Interviewer: The target is a transcription regulator of the AsnC family. The site sets an exposed strand edge, whose backbone needs hydrogen-bond partners, beside a helix bearing both greasy and charged side chains. How does one minibinder satisfy both?

The target sequence is MELLDGFDLKILSELQRDGHLTNNELSERVALSPSQCSRRRTRLEAEGFITGYQAQIDRQKLGLDLMVVISVTLATHNRDNAKRFANLVSALPEVLEAYALTGEMDYHLRVVTPDLAGLSRFVNEVLLPHDSVQHVKTSIVLETLKSFEGLPIPARMKG

The starting binder is DDAEEFLKKIDLSKFRSIELEATKGKTVWYLTGNDKDTDFFIFLVYTNENGEITFEFKEIPIKR

This is the structural model for those sequences.
Amino acid sequence: MELLDGFDLKILSELQRDGHLTNNELSERVALSPSQCSRRRTRLEAEGFITGYQAQIDRQKLGLDLMVVISVTLATHNRDNAKRFANLVSALPEVLEAYALTGEMDYHLRVVTPDLAGLSRFVNEVLLPHDSVQHVKTSIVLETLKSFEGLPIPARMKG
Amino acid sequence: DDAEEFLKKIDLSKFRSIELEATKGKTVWYLTGNDKDTDFFIFLVYTNENGEITFEFKEIPIKR
């Protein structure tokens, strides 16, 4: 079990809200020296608690106006088709997220396209032609009620 | 083609739901909504392998 103290957890919480914080800014928020923040931040990254940093980008300003949830059924439920489908989605920048699910549909994708015509082309020219894919059903996101805002990081983890 | 031009003209704000269901050789768009006198309607747009479009309008009453 990784040992995280209250300062580590507070660093995670602050960086999750604002990954752009410098060590000086972070030190002010967590009441540690900047050098301590630097060492702890480096350790949290090295141990895999912090997996990366990304800018948040407004998709609509890039003309990516349509957010779509896509459910996909594979032609045959076997290891080769699952592998081929995983390889396909990993190569598609339009696919923001992809999950293998339990239930009737095999996979669930979150996808962005410029518009309905772009969605139609993605489905008919990218997904359906692939040998692994049998059936595609899409639902267009009309309104985002809540975006991912971070994990619920506890204040204490001592154990 | 004609399907692509049709899709560019759809006003998303006029529908409660827009779904695409597709298999090889057949694509169906489900554009659904309601109005004052109809509890639920569905407008179907079919495209075939050649990009040809056909339309079907259905009213689907909500049973109580």

Designer: The binder's first strand pairs with the target's edge from Val136 to Ile140, while its helix, the following loop and its second strand cover the target helix around Leu116. Every structure and every change in binding here is computed, not measured. An edit is kept only if the variant ranks above the parent, the best design so far.

Interviewer: What does Ile10Phe do in the first round?

Designer: It is predicted to impair binding. Ile10, in the binder's loop, rests against target Leu116, and with phenylalanine there is no reliable pose. The ring may be too bulky for that spot.

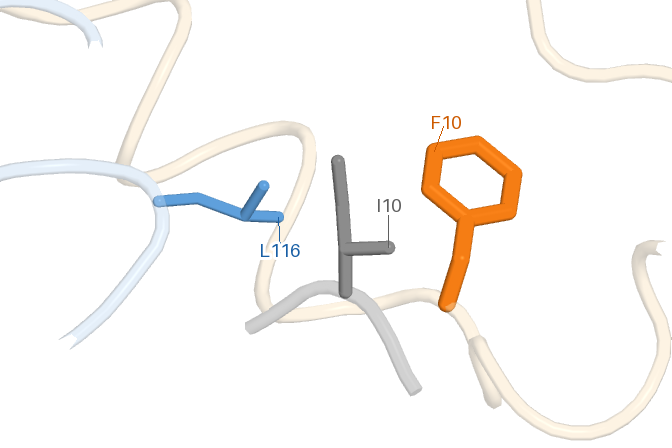
Ile10Phe beside target Leu116, with the old side chain gray, the new one orange and target residues blue. In every panel, a dashed line is a polar contact in that particular model; a bond that most other predictions lack is treated as absent in the text.

Interviewer: And Glu4Gln/Thr23Leu?

Designer: The pair ranks lower. Glu4 on the binder's helix touches target Ala117 and forms a salt bridge with Arg121, while Thr23 on the first strand meets target His135. The variant's pose is uncertain. Losing the charge is a plausible cost, but the two edits cannot be separated.

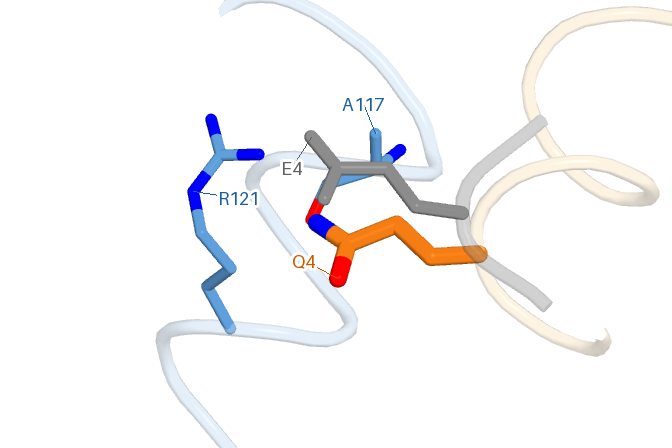
Glu4Gln with target Ala117 and Arg121.

Interviewer: How about Lys8Arg/Leu12Gln?

Designer: Predicted binding is about unchanged, so the parent stays. The binder's helical Lys8 lies against target Ala117, and its loop residue Leu12 against target Leu116. Arginine keeps the charge and glutamine retains some hydrocarbon, which might explain the tolerance, though the new contacts are unclear.

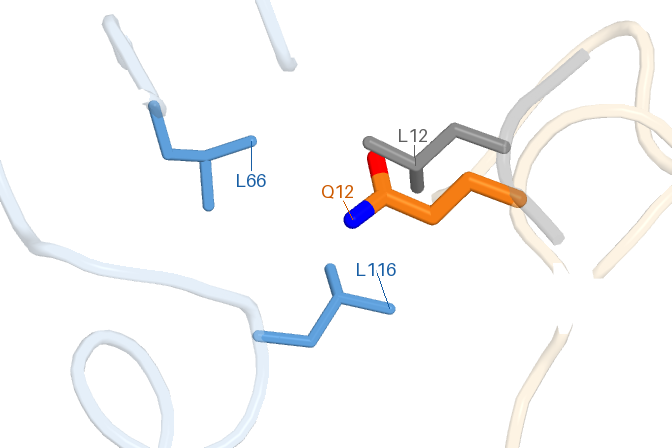
Leu12Gln with target Leu66 and Leu116.

Interviewer: What happens with Leu20Ser?

Designer: This is predicted to improve binding, and it becomes the parent. On the binder's first strand, Leu20 contacts target Val123 and Thr138. Serine gives up that packing, keeps the backbone bonds and adds a hydrogen bond to Thr138. Nearby, binder Glu19 gains a hydrogen bond to target Ser139, while binder Glu21 loses one to His135. A small hydroxyl seems to suit the threonine opposite and may let the strands settle together.

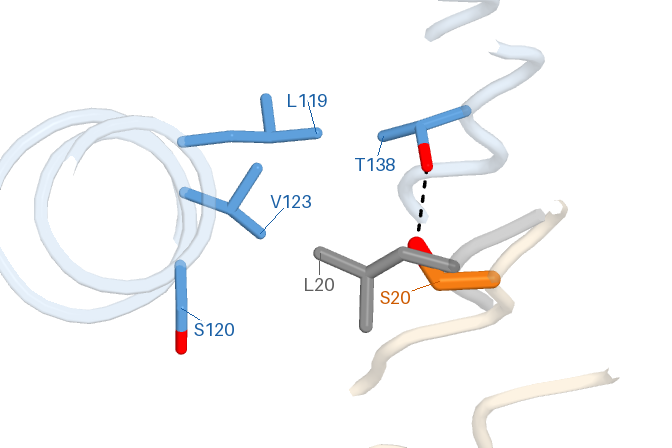
Leu20Ser with target Leu119, Ser120, Val123 and Thr138.

Interviewer: Where does Ile18Trp/Ser20Gly/Asn48Tyr land?

Designer: It ranks far lower, with no dependable pose. Binder Ile18, also on the first strand, meets target Ile140 through both backbone and side chain, whereas Asn48 is in a loop with no steady target contact. Tryptophan could crowd the pairing, and glycine removes the hydroxyl and favors strands poorly, but no single edit can be blamed.

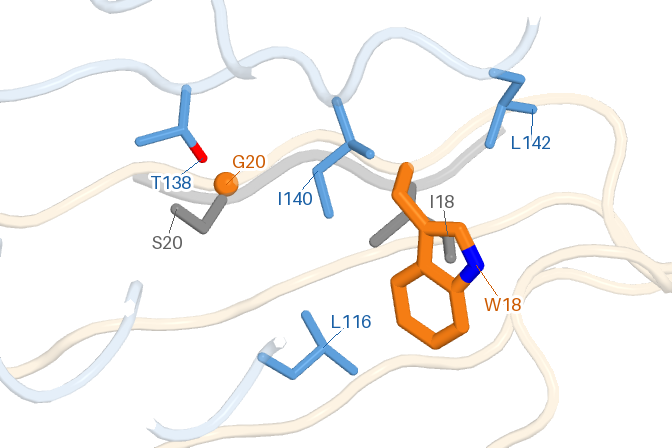
Ile18Trp/Ser20Gly with target Leu116, Thr138, Ile140 and Leu142.

Interviewer: What about Lys8Asn/Arg16Leu?

Designer: It ranks level with the parent and is not kept. The shorter Asn8 only grazes target Ala117, and position 16, on the binder's first strand, skims target Leu142 with either side chain. Both edits could be neutral, or they could cancel.

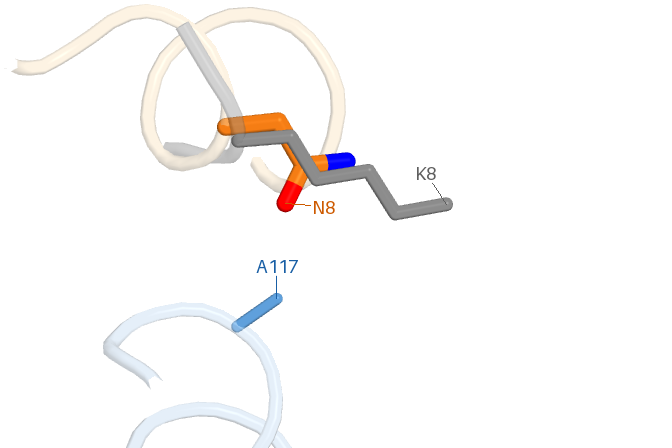
Lys8Asn with target Ala117.

Interviewer: And Ile18His/Asn48Tyr?

Designer: That is predicted to destabilize the complex severely, and the binder cannot be placed reliably. Polar histidine is probably a poor substitute for isoleucine against target Ile140. However, Asn48Tyr is present again, so its part remains open.

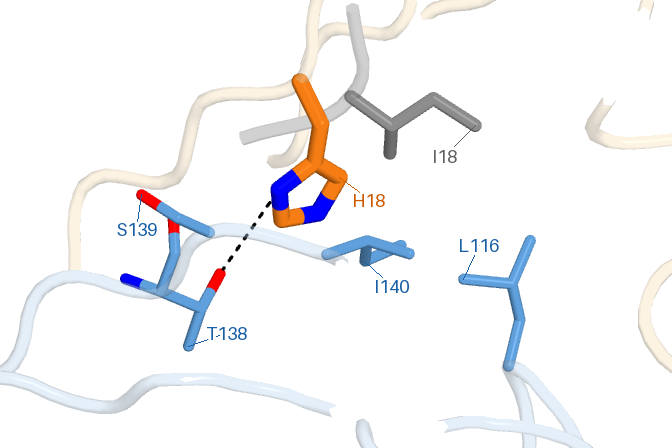
Ile18His with target Leu116, Thr138, Ser139 and Ile140.

Interviewer: How does Ile18Arg/Ser20Val fare?

Designer: It ranks far lower, again without a trustworthy pose. Arginine brings a charge to the greasy contact with target Ile140, and valine cannot make serine's side-chain bond to Thr138. Every variant replacing binder Ile18 falls sharply, which suggests it matters, although none changes it alone.

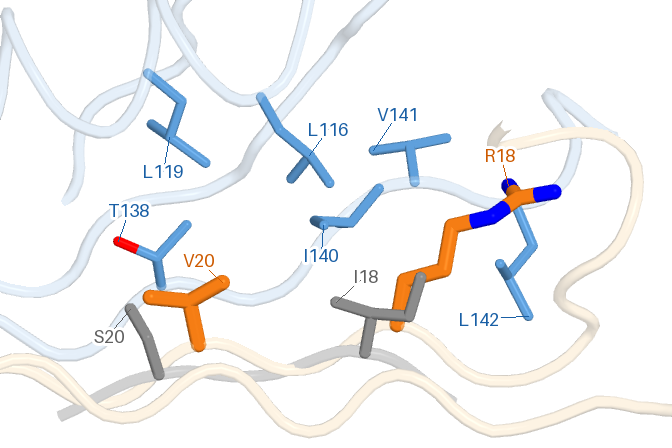
Ile18Arg/Ser20Val with target residues including Leu116, Thr138 and Ile140.

Interviewer: What comes of Ala3Ile/Glu21Asp/Thr23Ile?

Designer: Together they are predicted to stabilize the complex, and all three carry forward. On the binder's helix, Ile3 just reaches target Ser120, where alanine has no steady contact. On the first strand, Asp21 keeps glutamate's contacts with target His135 and Lys137 and adds a hydrogen bond to His135, while Ile23 leans on that histidine as threonine does. Binder Glu4 loses its Ala117 contact and sits near the like-charged target Glu125. The shorter acid may be better positioned, but the credit belongs to the set.

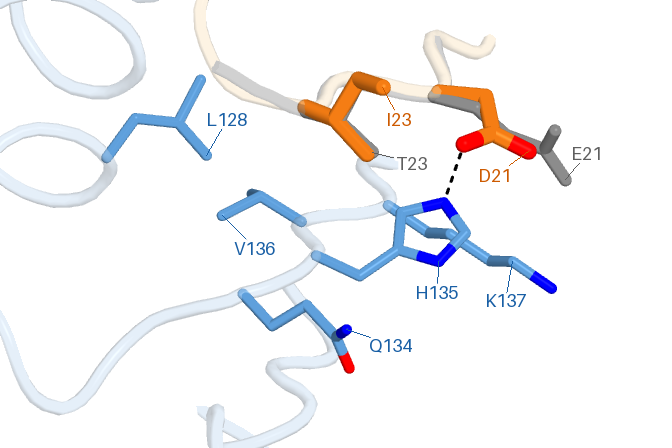
Glu21Asp/Thr23Ile with target Leu128 and the strand from Gln134 to Lys137.

Interviewer: What does Arg16Leu do alone?

Designer: It is predicted to impair binding. Either side chain only brushes target Leu142, and binder Lys24 gains a contact with target Pro129. These contacts do not explain the drop.

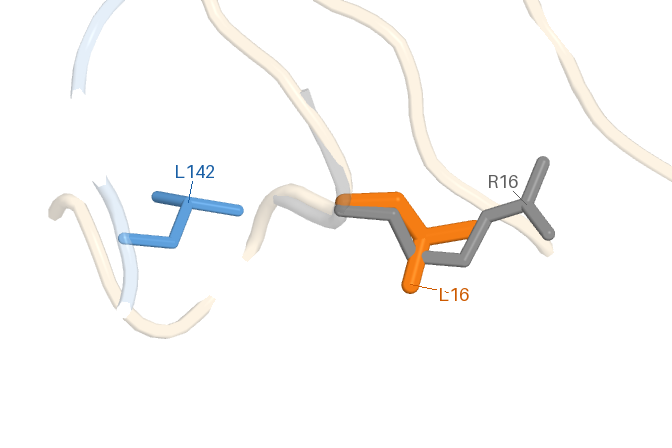
Arg16Leu with target Leu142.

Interviewer: And Leu12Asn?

Designer: The variant ranks far lower and has no clear pose. Binder Leu12 helps cover target Leu116, yet glutamine is tolerated here alongside Lys8Arg, so polarity alone is not the explanation. Perhaps the shorter asparagine covers less or shifts the loop's shape.

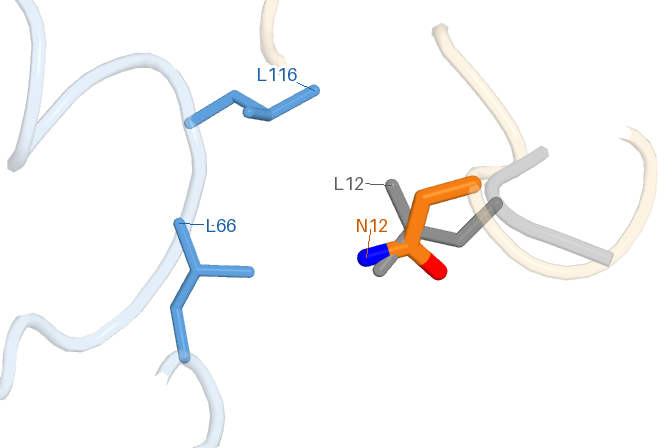
Leu12Asn with target Leu66 and Leu116.

Interviewer: What about Glu19Asn/Ala22Met/Trp29Asn?

Designer: They are predicted to impair binding greatly, leaving the pose uncertain. In the parent, Glu19 hydrogen-bonds to target Ser139, Ala22 pairs with the backbone of target Val136, and Trp29 reaches from the second strand across target Leu116, Leu119 and Ser120. Removing that broad ring is a likely cost, though methionine could also crowd the strand and Asn19 might fall short of Ser139.

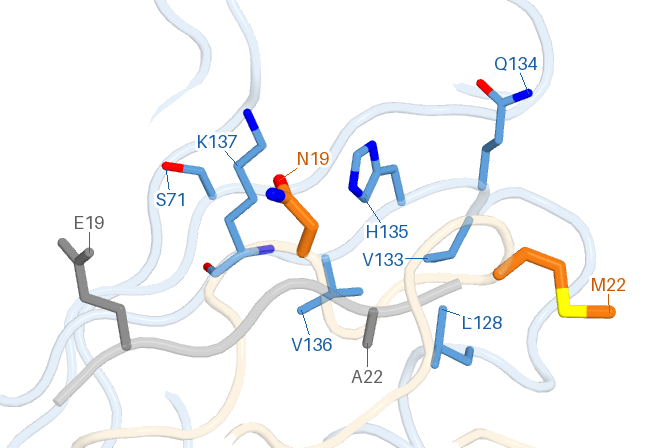
Glu19Asn/Ala22Met laid onto the parent's pose, with target Ser71, Leu128 and Val133 through Lys137.

Interviewer: How does Ser17Gln compare?

Designer: It ranks lower than the parent. This first-strand position makes only glancing contact with target Leu142 before and after, so the interface offers no clear reason.

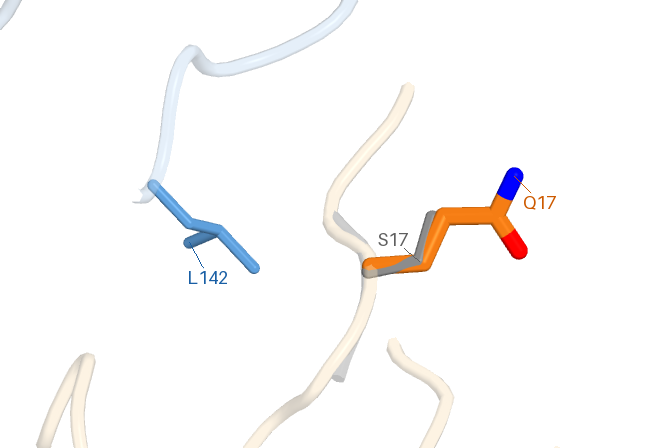
Ser17Gln with target Leu142.

Interviewer: And Ser20Asn?

Designer: It is predicted to destabilize the complex sharply. Asn20 keeps the backbone pairing with target Thr138 but loses serine's other hydrogen bonds to it. Binder Glu19 also loses its bond to target Ser139, although binder Lys24 gains one to the backbone of Leu128. Size alone seems insufficient, since leucine is accommodated in the starting design. An amide enclosed without good partners may be the problem.

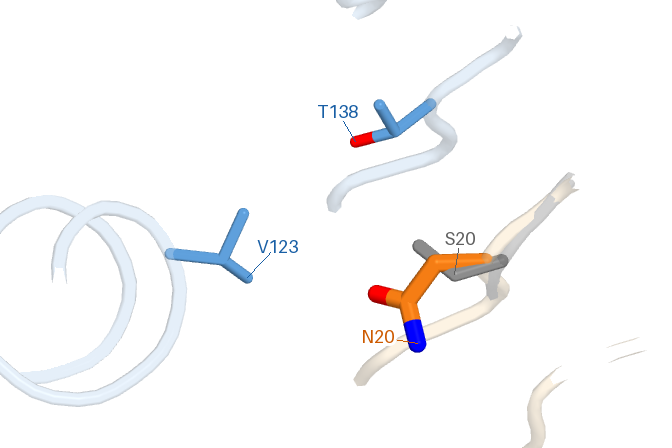
Ser20Asn with target Val123 and Thr138.

Interviewer: What does the round with Asp1Ser/Leu31Phe show?

Designer: The pair ranks higher and becomes the parent. Binder position 1 has no steady target contact either way. On the second strand, Phe31 lightly touches target Leu116, which Leu31 does not steadily reach. The ring may extend the hydrophobic cover, but removing the terminal acid could also contribute.

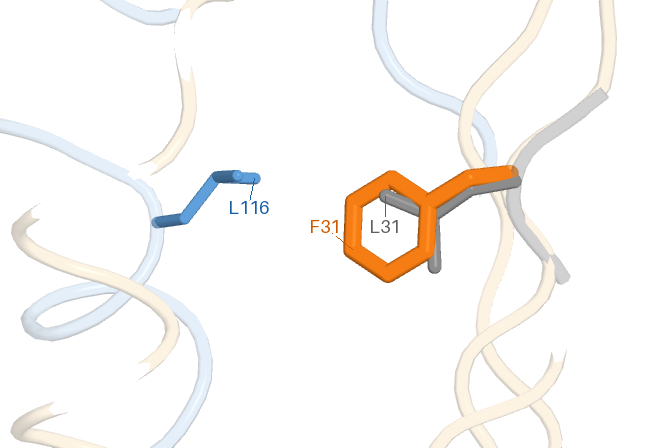
Leu31Phe with target Leu116.

Interviewer: What about Lys8Asn by itself?

Designer: It is predicted to improve binding and is kept. Lysine's contact with target Ala117 gives way to light contacts with Asp115 and Ala117. A short, neutral amide may suit the start of the target helix, though such faint contacts are thin evidence. The earlier tie could reflect Arg16Leu cancelling this gain, albeit in a different parent.

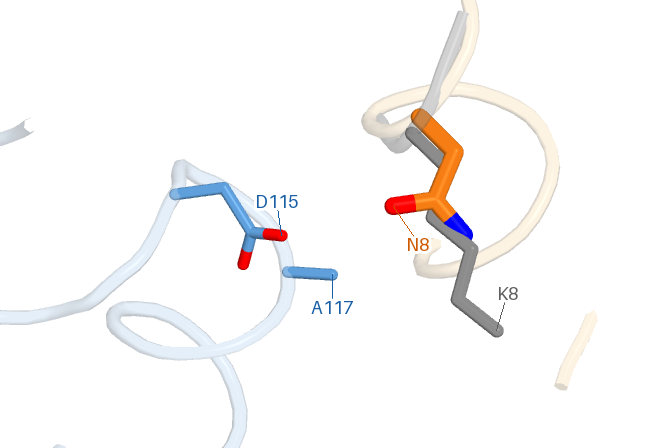
Lys8Asn with target Asp115 and Ala117.

Interviewer: And Phe41Val?

Designer: That ranks lower, so phenylalanine stays. Neither residue, on the binder's third strand, makes steady contact with the target. The smaller side chain might loosen the binder's own fold, which the interface contacts cannot confirm.

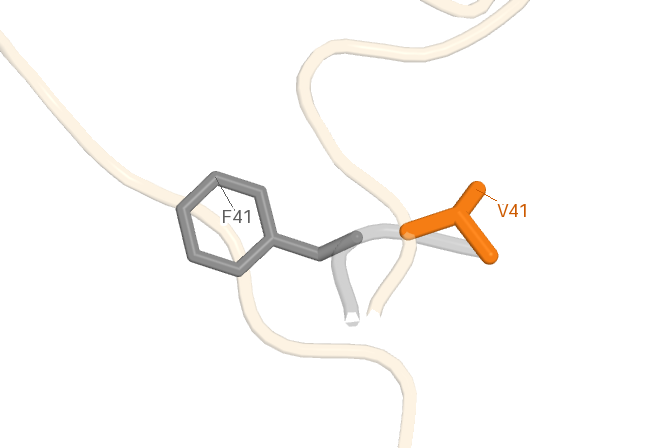
Phe41Val, with no target residue close enough to be drawn.

Interviewer: Which design is best overall?

Designer: The one carrying Asp1Ser/Ala3Ile/Lys8Asn/Leu20Ser/Glu21Asp/Thr23Ile/Leu31Phe. It ranks far higher than the start, and its interface is confidently predicted.

Its sequence is SDIEEFLNKIDLSKFRSIESDAIKGKTVWYFTGNDKDTDFFIFLVYTNENGEITFEFKEIPIKR

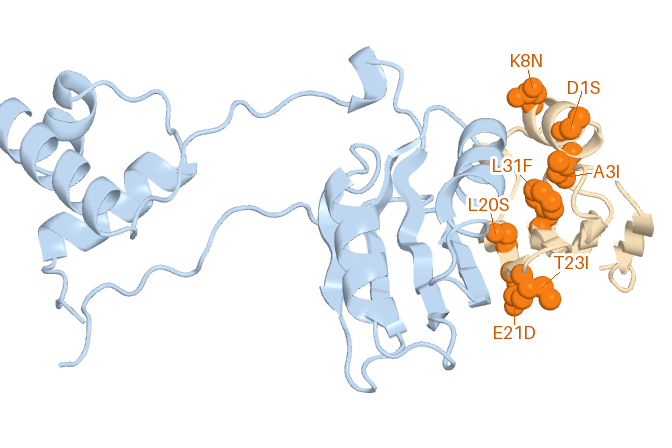
The whole final complex, with the target pale blue, the binder pale orange and side chains that differ from the start as orange spheres.

Interviewer: So what does this target want from a binder?

Designer: The predictions favor a paired strand in which binder positions 18, 20 and 22 bond to the backbones of target Ile140, Thr138 and Val136. Along it they favor hydrophobic Ile18 and, most clearly, a small hydroxyl at position 20. The best design also has Glu19 bonding to target Ser139, with Asp21 and Ile23 meeting target His135. Beyond the strand, binder Lys24 bonds to the target backbone at Leu128 and Val133, and binder Thr27 to Asn124.

Around target Leu116, they favor hydrophobic cover from binder Leu7, Ile10, Leu12, Ile18 and Trp29, perhaps helped by Phe31. At the rim, they prefer asparagine to lysine at binder position 8, and possibly an acid at position 4 facing target Arg121.

They disfavor asparagine at binder positions 12 and 20 and phenylalanine at 10. Replacing Ile18 or Trp29 looks risky, though that evidence comes only from combined edits. Arg16Leu, Ser17Gln and Phe41Val all rank lower too, so a binder residue with little target contact is not necessarily free to change.